Client: How does a small helical binder grip a patch where exposed hydrophobic side chains lie among charged ones? My target is deoxyuridine 5'-triphosphate nucleotidohydrolase.

Target sequence: MPCSEETPAISPSKRARPAEEGSMQLRFARLSEHATAPTRGSARAAGYDLYSAYDYTIPPMEKAVVKTDIQIALPSGCYGRVAPRSGLAAKHFIDVGAGVIDEDYRGNVGVVLFNFGKEKFEVKKGDRIAQLICERIFYPEIEEVQDLDDTERGSGGFGSTGKN

Starting minibinder: GPIERLAQRLAPMFRASPEYLSIAQRYNALFEETGDDPDEAARRLRAQDPEAGEWIENLIRHLRRFFGYNERDLREFFRRLRDRLRQ

Predicted complex (target, then binder):
Amino acid sequence: MPCSEETPAISPSKRARPAEEGSMQLRFARLSEHATAPTRGSARAAGYDLYSAYDYTIPPMEKAVVKTDIQIALPSGCYGRVAPRSGLAAKHFIDVGAGVIDEDYRGNVGVVLFNFGKEKFEVKKGDRIAQLICERIFYPEIEEVQDLDDTERGSGGFGSTGKN
Amino acid sequence: GPIERLAQRLAPMFRASPEYLSIAQRYNALFEETGDDPDEAARRLRAQDPEAGEWIENLIRHLRRFFGYNERDLREFFRRLRDRLRQ
Repeated sequence: MPCSEETPAISPSKRARPAEEGSMQLRFARLSEHATAPTRGSARAAGYDLYSAYDYTIPPMEKAVVKTDIQIALPSGCYGRVAPRSGLAAKHFIDVGAGVIDEDYRGNVGVVLFNFGKEKFEVKKGDRIAQLICERIFYPEIEEVQDLDDTERGSGGFGSTGKN
Repeated sequence: GPIERLAQRLAPMFRASPEYLSIAQRYNALFEETGDDPDEAARRLRAQDPEAGEWIENLIRHLRRFFGYNERDLREFFRRLRDRLRQ
């Protein structure tokens, strides 16, 4: 019987691959030479550091959308939450606008920074500006019903039987 | 809600700076004195301390411009911030 099989070489690949079902990988690609790869400070850190691809000056009481020049592929069943880093908030009065990155988003990851301080805030290329947290969620189908069951925290408190 | 969450995020920033905390405490006293009137409290603070008052007025403008806060939202925000700074 002829042996015609070609055994695929198993090798590390720098090429993008389709995500496997149930994969727990955060994949990324650089959109420009200015991008810095996301990093974790430890294997169990809650989020991945996001880095600015460019320089920005954010005047007092203004905002900016800071580009990372990365695109990501979140693990199946996750969304990405853009969250603050504590040093930025405490030292410079910078708030990170709450950001939700949908599982299928493939655009440039942007970070909204609000400057609440009295002084301008300088962002330099390569600065750590936020963290990305991969959070597991459910995608339930939406069902309209006529009535909902009551709960302890519902509109009417304990034992309510009405919609009021 | 969203307003309370912003106050929660900003309260540590005020606490981290003696200057910002002092401004907030003085503003909070005026806020209560005026019957929880954000703009009148800011005007009074400006009369006492022009830089502090201007900064609070700019904060109010920032909340209106970027967060879409109306008068009720501003009252809720400053009430929540005050309460958290007193904890």

Consultant: It has to cover the nonpolar surface while leaving the charges water or a partner. All structures and binding outcomes here are computed, not measured.

Client: In binder helix 1, Leu10 touches target Phe116, and Met13 touches target Ala89, Phe93 and Asp95. How would binding shift with L10Y and M13V?

Consultant: It would likely weaken greatly, and no reliable complex emerges. Tyrosine may crowd the interface, or valine may fall short, but the effects cannot be separated.

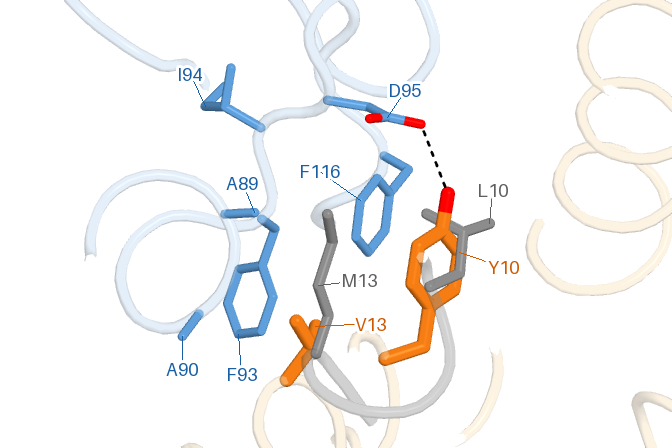
L10Y and M13V near target Phe93, Asp95 and Phe116, with old side chains gray, new ones orange and target residues blue. Throughout, dashed lines are the polar contacts of just the one model drawn; the discussion ignores those that don't recur across predictions.

Client: His62, in binder helix 4, contacts target Met61, Glu62 and Phe116 and hydrogen-bonds to the Met61 backbone. Would H62M be a step backward?

Consultant: No, a predicted step forward. Methionine gives up the hydrogen bond but lies against target Met61, Phe114 and Phe116, which probably suit a flexible nonpolar chain. This becomes the parent sequence, the basis for subsequent substitutions.

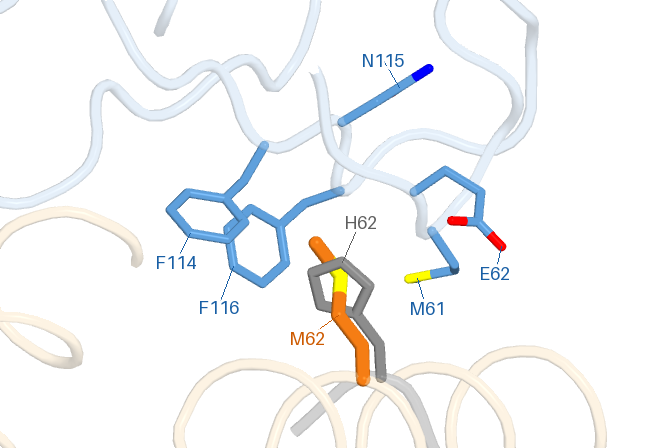
H62M beside target Met61, Phe114 and Phe116.

Client: Binder Ser17, in a loop, and Asp39, in helix 3, have no steady target contacts. Describe how the S17L, D39E variant binds compared with the parent sequence.

Consultant: It is predicted to bind more tightly, so both substitutions carry forward. Leu17 reaches target Ala90, Lys91 and Phe93, and binder Leu10 gains contact with target Asp95. Binder Glu39 stays off the interface, so leucine's added packing is the likelier cause, though it is not isolated.

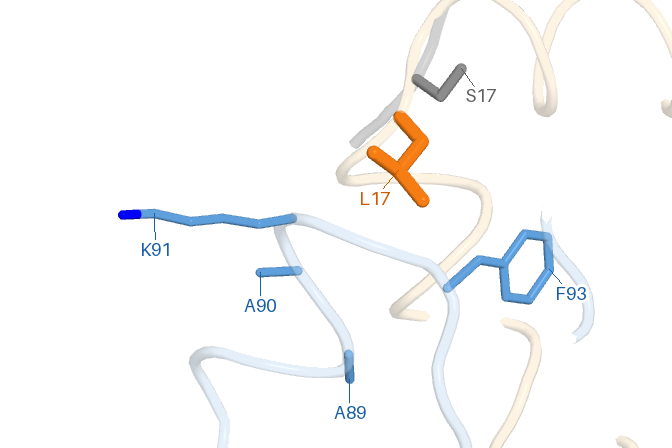
S17L beside target Ala90, Lys91 and Phe93.

Client: Next to that leucine, binder Ala16 touches target Ala90. Predict the consequence of A16R with L17E for target engagement.

Consultant: Probably weaker engagement. Arginine hydrogen-bonds to the target Ala90 backbone, but glutamate retains only target Phe93. Binder Trp55 also loses its contact with Phe93 and its backbone hydrogen bond to the target. Charges may suit this corner poorly.

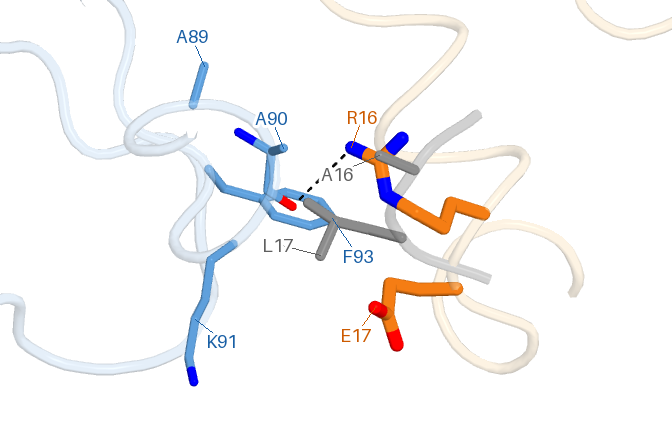
A16R and L17E near target Ala90 and Phe93.

Client: Binder Phe14 touches target Phe93, Ile23 grazes target Lys118, and Asn58 meets target Met61. F14L, I23Y and N58M together would impair recognition. True?

Consultant: Not true; predicted recognition stays about steady, and the parent sequence stands. On the target, leucine keeps Phe93, tyrosine rests against Lys118, and methionine covers Pro60 and Met61. Small gains and losses may cancel.

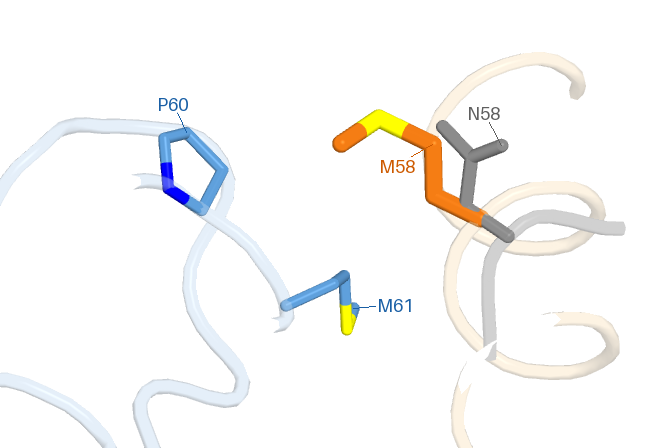
N58M beside target Pro60 and Met61.

Client: Binder Tyr20, in helix 2, contacts target Phe93, Gly117 and Lys118, while Trp55, in helix 4, contacts target Met61, Phe93 and Lys118. They hydrogen-bond to the target backbone at Lys118 and Phe116, respectively. How would binding shift with Y20F and W55R?

Consultant: It would likely weaken sharply, with no dependable binding arrangement. Removing a hydroxyl and trading an aromatic ring for a charge could disrupt both hydrogen bonds and the surrounding packing.

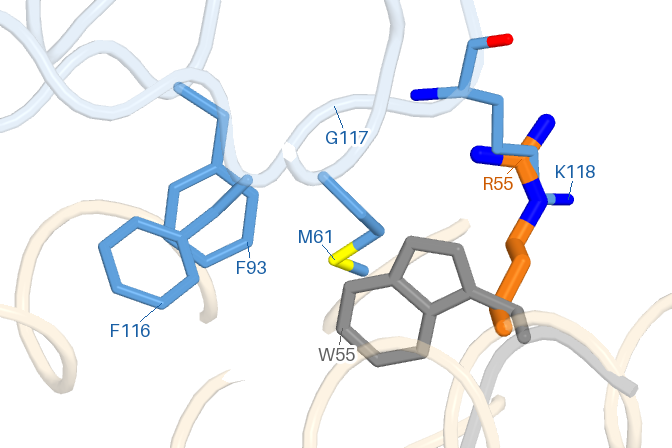
W55R laid onto the parent sequence's pose, near target Met61, Phe93 and Lys118.

Client: Binder Phe67, in helix 4, lies against target Phe114 and Phe116. Would F67V be a step backward, combined with L17A beside target Phe93 and I23V beside target Lys118?

Consultant: Yes, predicted binding worsens greatly, and the binder cannot be placed with confidence. All three side chains shrink, probably sacrificing too much hydrophobic contact.

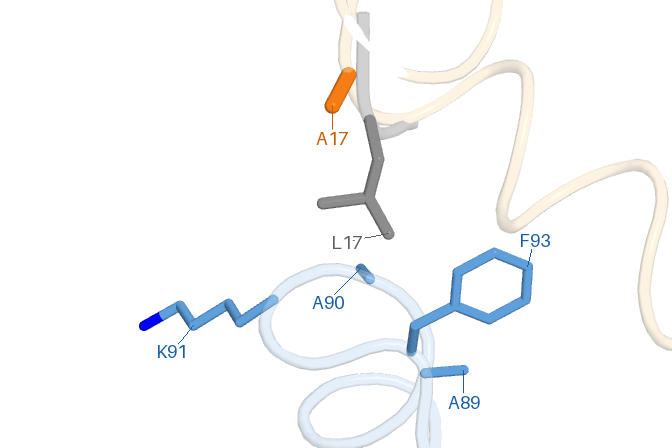
L17A laid onto the parent sequence's pose, near target Ala90, Lys91 and Phe93.

Client: Binder Tyr27 and Ala47, in helices 2 and 3, lack steady target contacts, whereas Trp55 spans target Met61, Phe93 and Lys118. How does the Y27F, A47E, W55R variant compare with the parent sequence?

Consultant: It is expected to bind far more weakly, and its placement is uncertain. Both variants containing W55R fare badly, suggesting that arginine is unwelcome near target Lys118, although it never appears alone.

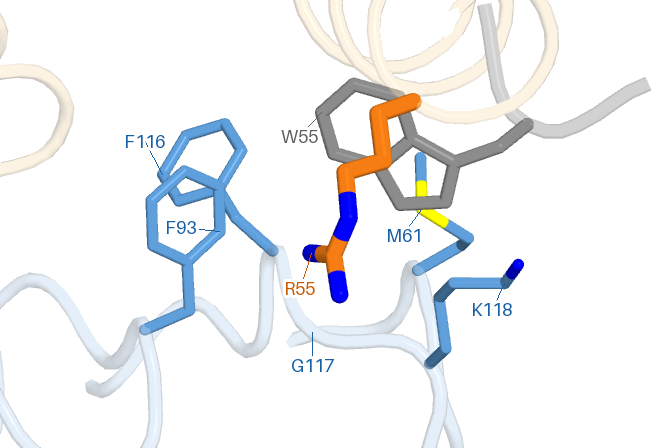
W55R near target Phe93, Phe116 and Lys118.

Client: Binder Phe66, in helix 4, touches target Glu62, Lys63 and Phe114. Predict the consequence of F66N.

Consultant: Probably weaker engagement. Asparagine hydrogen-bonds to target Lys63 and still touches Phe114, but loses Glu62. The new bond apparently cannot replace the ring's broad surface.

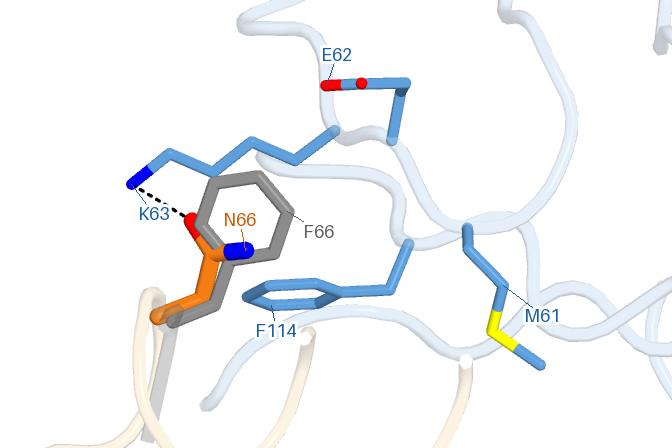
F66N beside target Glu62, Lys63 and Phe114.

Client: Binder Ser22, in helix 2, has no steady target contact, Leu59 touches target Phe116, and Trp55 bonds to that residue's backbone. S22D, W55Y and L59F would impair recognition. True?

Consultant: Not true; recognition is predicted to improve, and all three join the parent sequence. Tyr55 loses target Phe93 but keeps Met61, Lys118 and the backbone bond. Phe59 spans target Met61 and Phe116, while binder Asp22 stays off the interface. The two rings may fill this space better together, though no single substitution can take the credit.

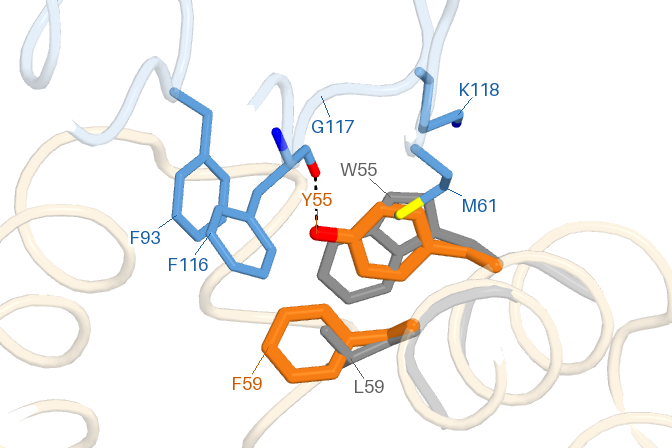
W55Y and L59F near target Met61, Phe116 and Lys118.

Client: Binder Phe66 still rests on target Glu62, Lys63 and Phe114. How would binding shift with F66Y?

Consultant: It would probably not shift much, so phenylalanine stays. Tyrosine keeps those contacts and adds a hydrogen bond to target Glu62, which may only repay the cost of displacing water.

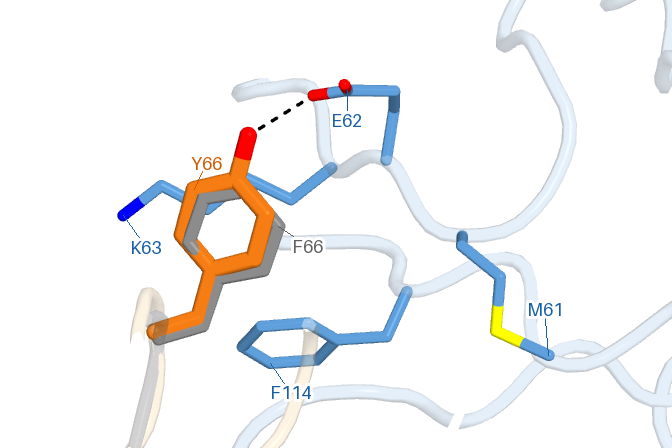
F66Y beside target Glu62, Lys63 and Phe114.

Client: Would F66W, replacing the same ring, be a step backward?

Consultant: No, the prediction is more like standing still, and the parent sequence is unchanged. Tryptophan touches target Lys63 and Phe114 and bonds to the Met61 backbone. An aromatic face seems sufficient here.

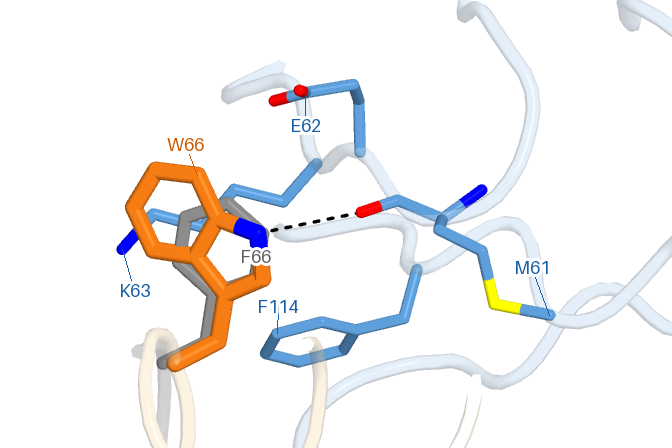
F66W beside target Met61, Lys63 and Phe114.

Client: Binder Leu10 touches target Asp95 and Phe116, and Tyr55 meets target Met61, Lys118 and the Phe116 backbone. Describe how the L10F, Y55P variant binds.

Consultant: Far more weakly than the parent sequence, by prediction, with no trustworthy complex. Proline removes the aromatic ring and probably distorts helix 4. Extra bulk at binder position 10 may contribute too.

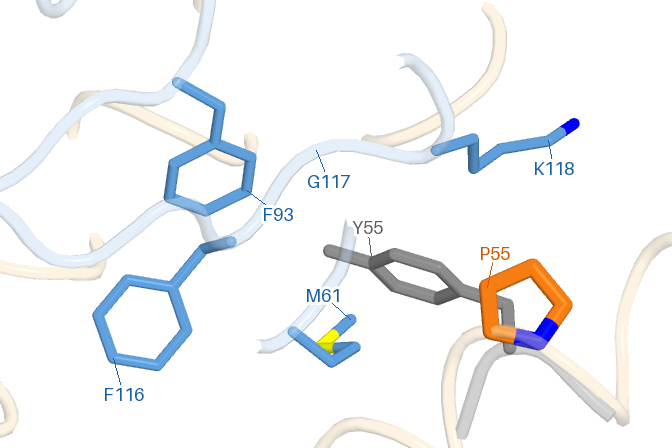
Y55P laid onto the parent sequence's pose, near target Met61, Phe116 and Lys118.

Client: Binder Met13 covers target Ala89, Phe93 and Asp95, with binder Tyr55 and Phe66 placed as before. Predict the consequence of M13N, Y55W and F66D.

Consultant: Probably weaker engagement. Asparagine bonds to the target Ala89 backbone but loses Asp95, tryptophan regains target Phe93, and aspartate forms a salt bridge with target Lys63. Since earlier parent sequences accommodate Trp55, lost nonpolar surface at binder positions 13 and 66 is the likelier explanation.

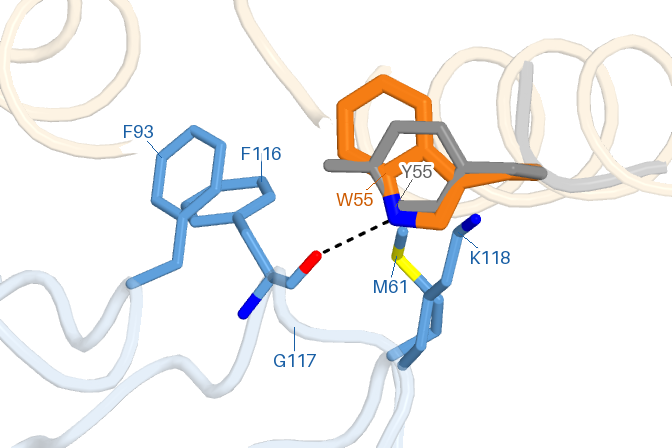
Y55W near target Met61, Phe93 and Lys118.

Client: Binder Met62 sits against target Met61, Phe114 and Phe116. M62Y would impair recognition. True?

Consultant: True, predicted recognition suffers. Tyrosine adds backbone hydrogen bonds to target Glu62 and Asn115, but binder Phe66 loses target Phe114. The rigid ring may disturb neighbouring packing where methionine can adapt.

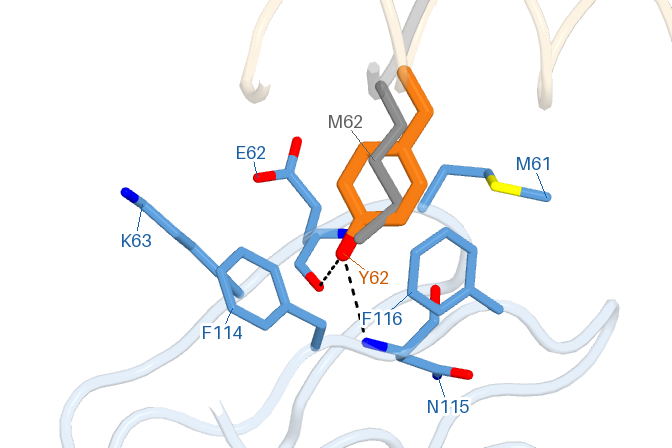
M62Y near target Glu62, Phe114 and Asn115.

Client: Phe14, in binder helix 1, rests against target Phe93. Would F14D be a step backward?

Consultant: Yes, modelled binding worsens drastically, leaving no credible docked arrangement. Aspartate probably buries a charge against an aromatic ring, and may also destabilize the binder's fold.

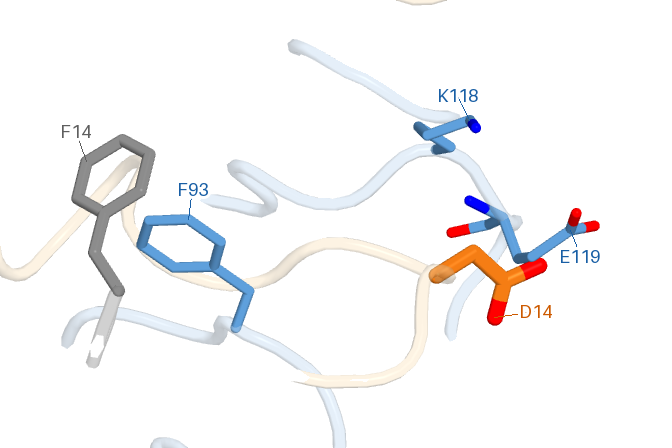
F14D laid onto the parent sequence's pose, near target Phe93 and Lys118.

Client: Which design is best overall?

Consultant: The one carrying S17L, S22D, D39E, W55Y, L59F and H62M. It is predicted to bind far better than the start, with a confidently modelled interface.

Final sequence: GPIERLAQRLAPMFRALPEYLDIAQRYNALFEETGDDPEEAARRLRAQDPEAGEYIENFIRMLRRFFGYNERDLREFFRRLRDRLRQ

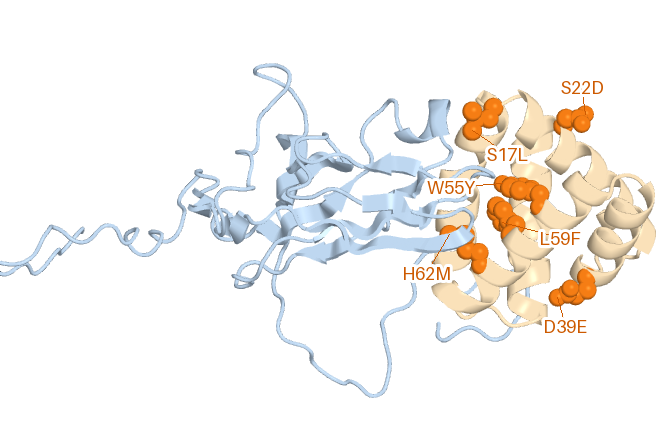
The final complex, with the target pale blue, the binder pale orange and side chains differing from the start as orange spheres.

Client: What does this target want from a binder?

Consultant: The predictions favor hydrophobic cover over two neighbouring areas. Binder Met13, Phe14, Leu17 and Tyr20 surround target Phe93, with leucine apparently tolerated at position 14. Binder Leu10, Phe59, Met62 and Phe67 cover the surface formed by target Met61, Phe114 and Phe116. Flexible methionine is preferred at binder position 62, an aromatic ring at 66, and a hydrogen-bonding aromatic at 55. At the rim, binder Arg9, Glu19 and Arg65 pair with target Asp95, Lys118 and Glu62, though no variant tests these salt bridges.

In the binder, the predictions disfavor Asp14, Tyr62 and Asn66. Combined substitutions also caution against arginine or proline at 55, aromatic rings at 10, and smaller or polar replacements for the hydrophobic contacts. Added hydrogen bonds do not appear to make up for lost packing on this surface.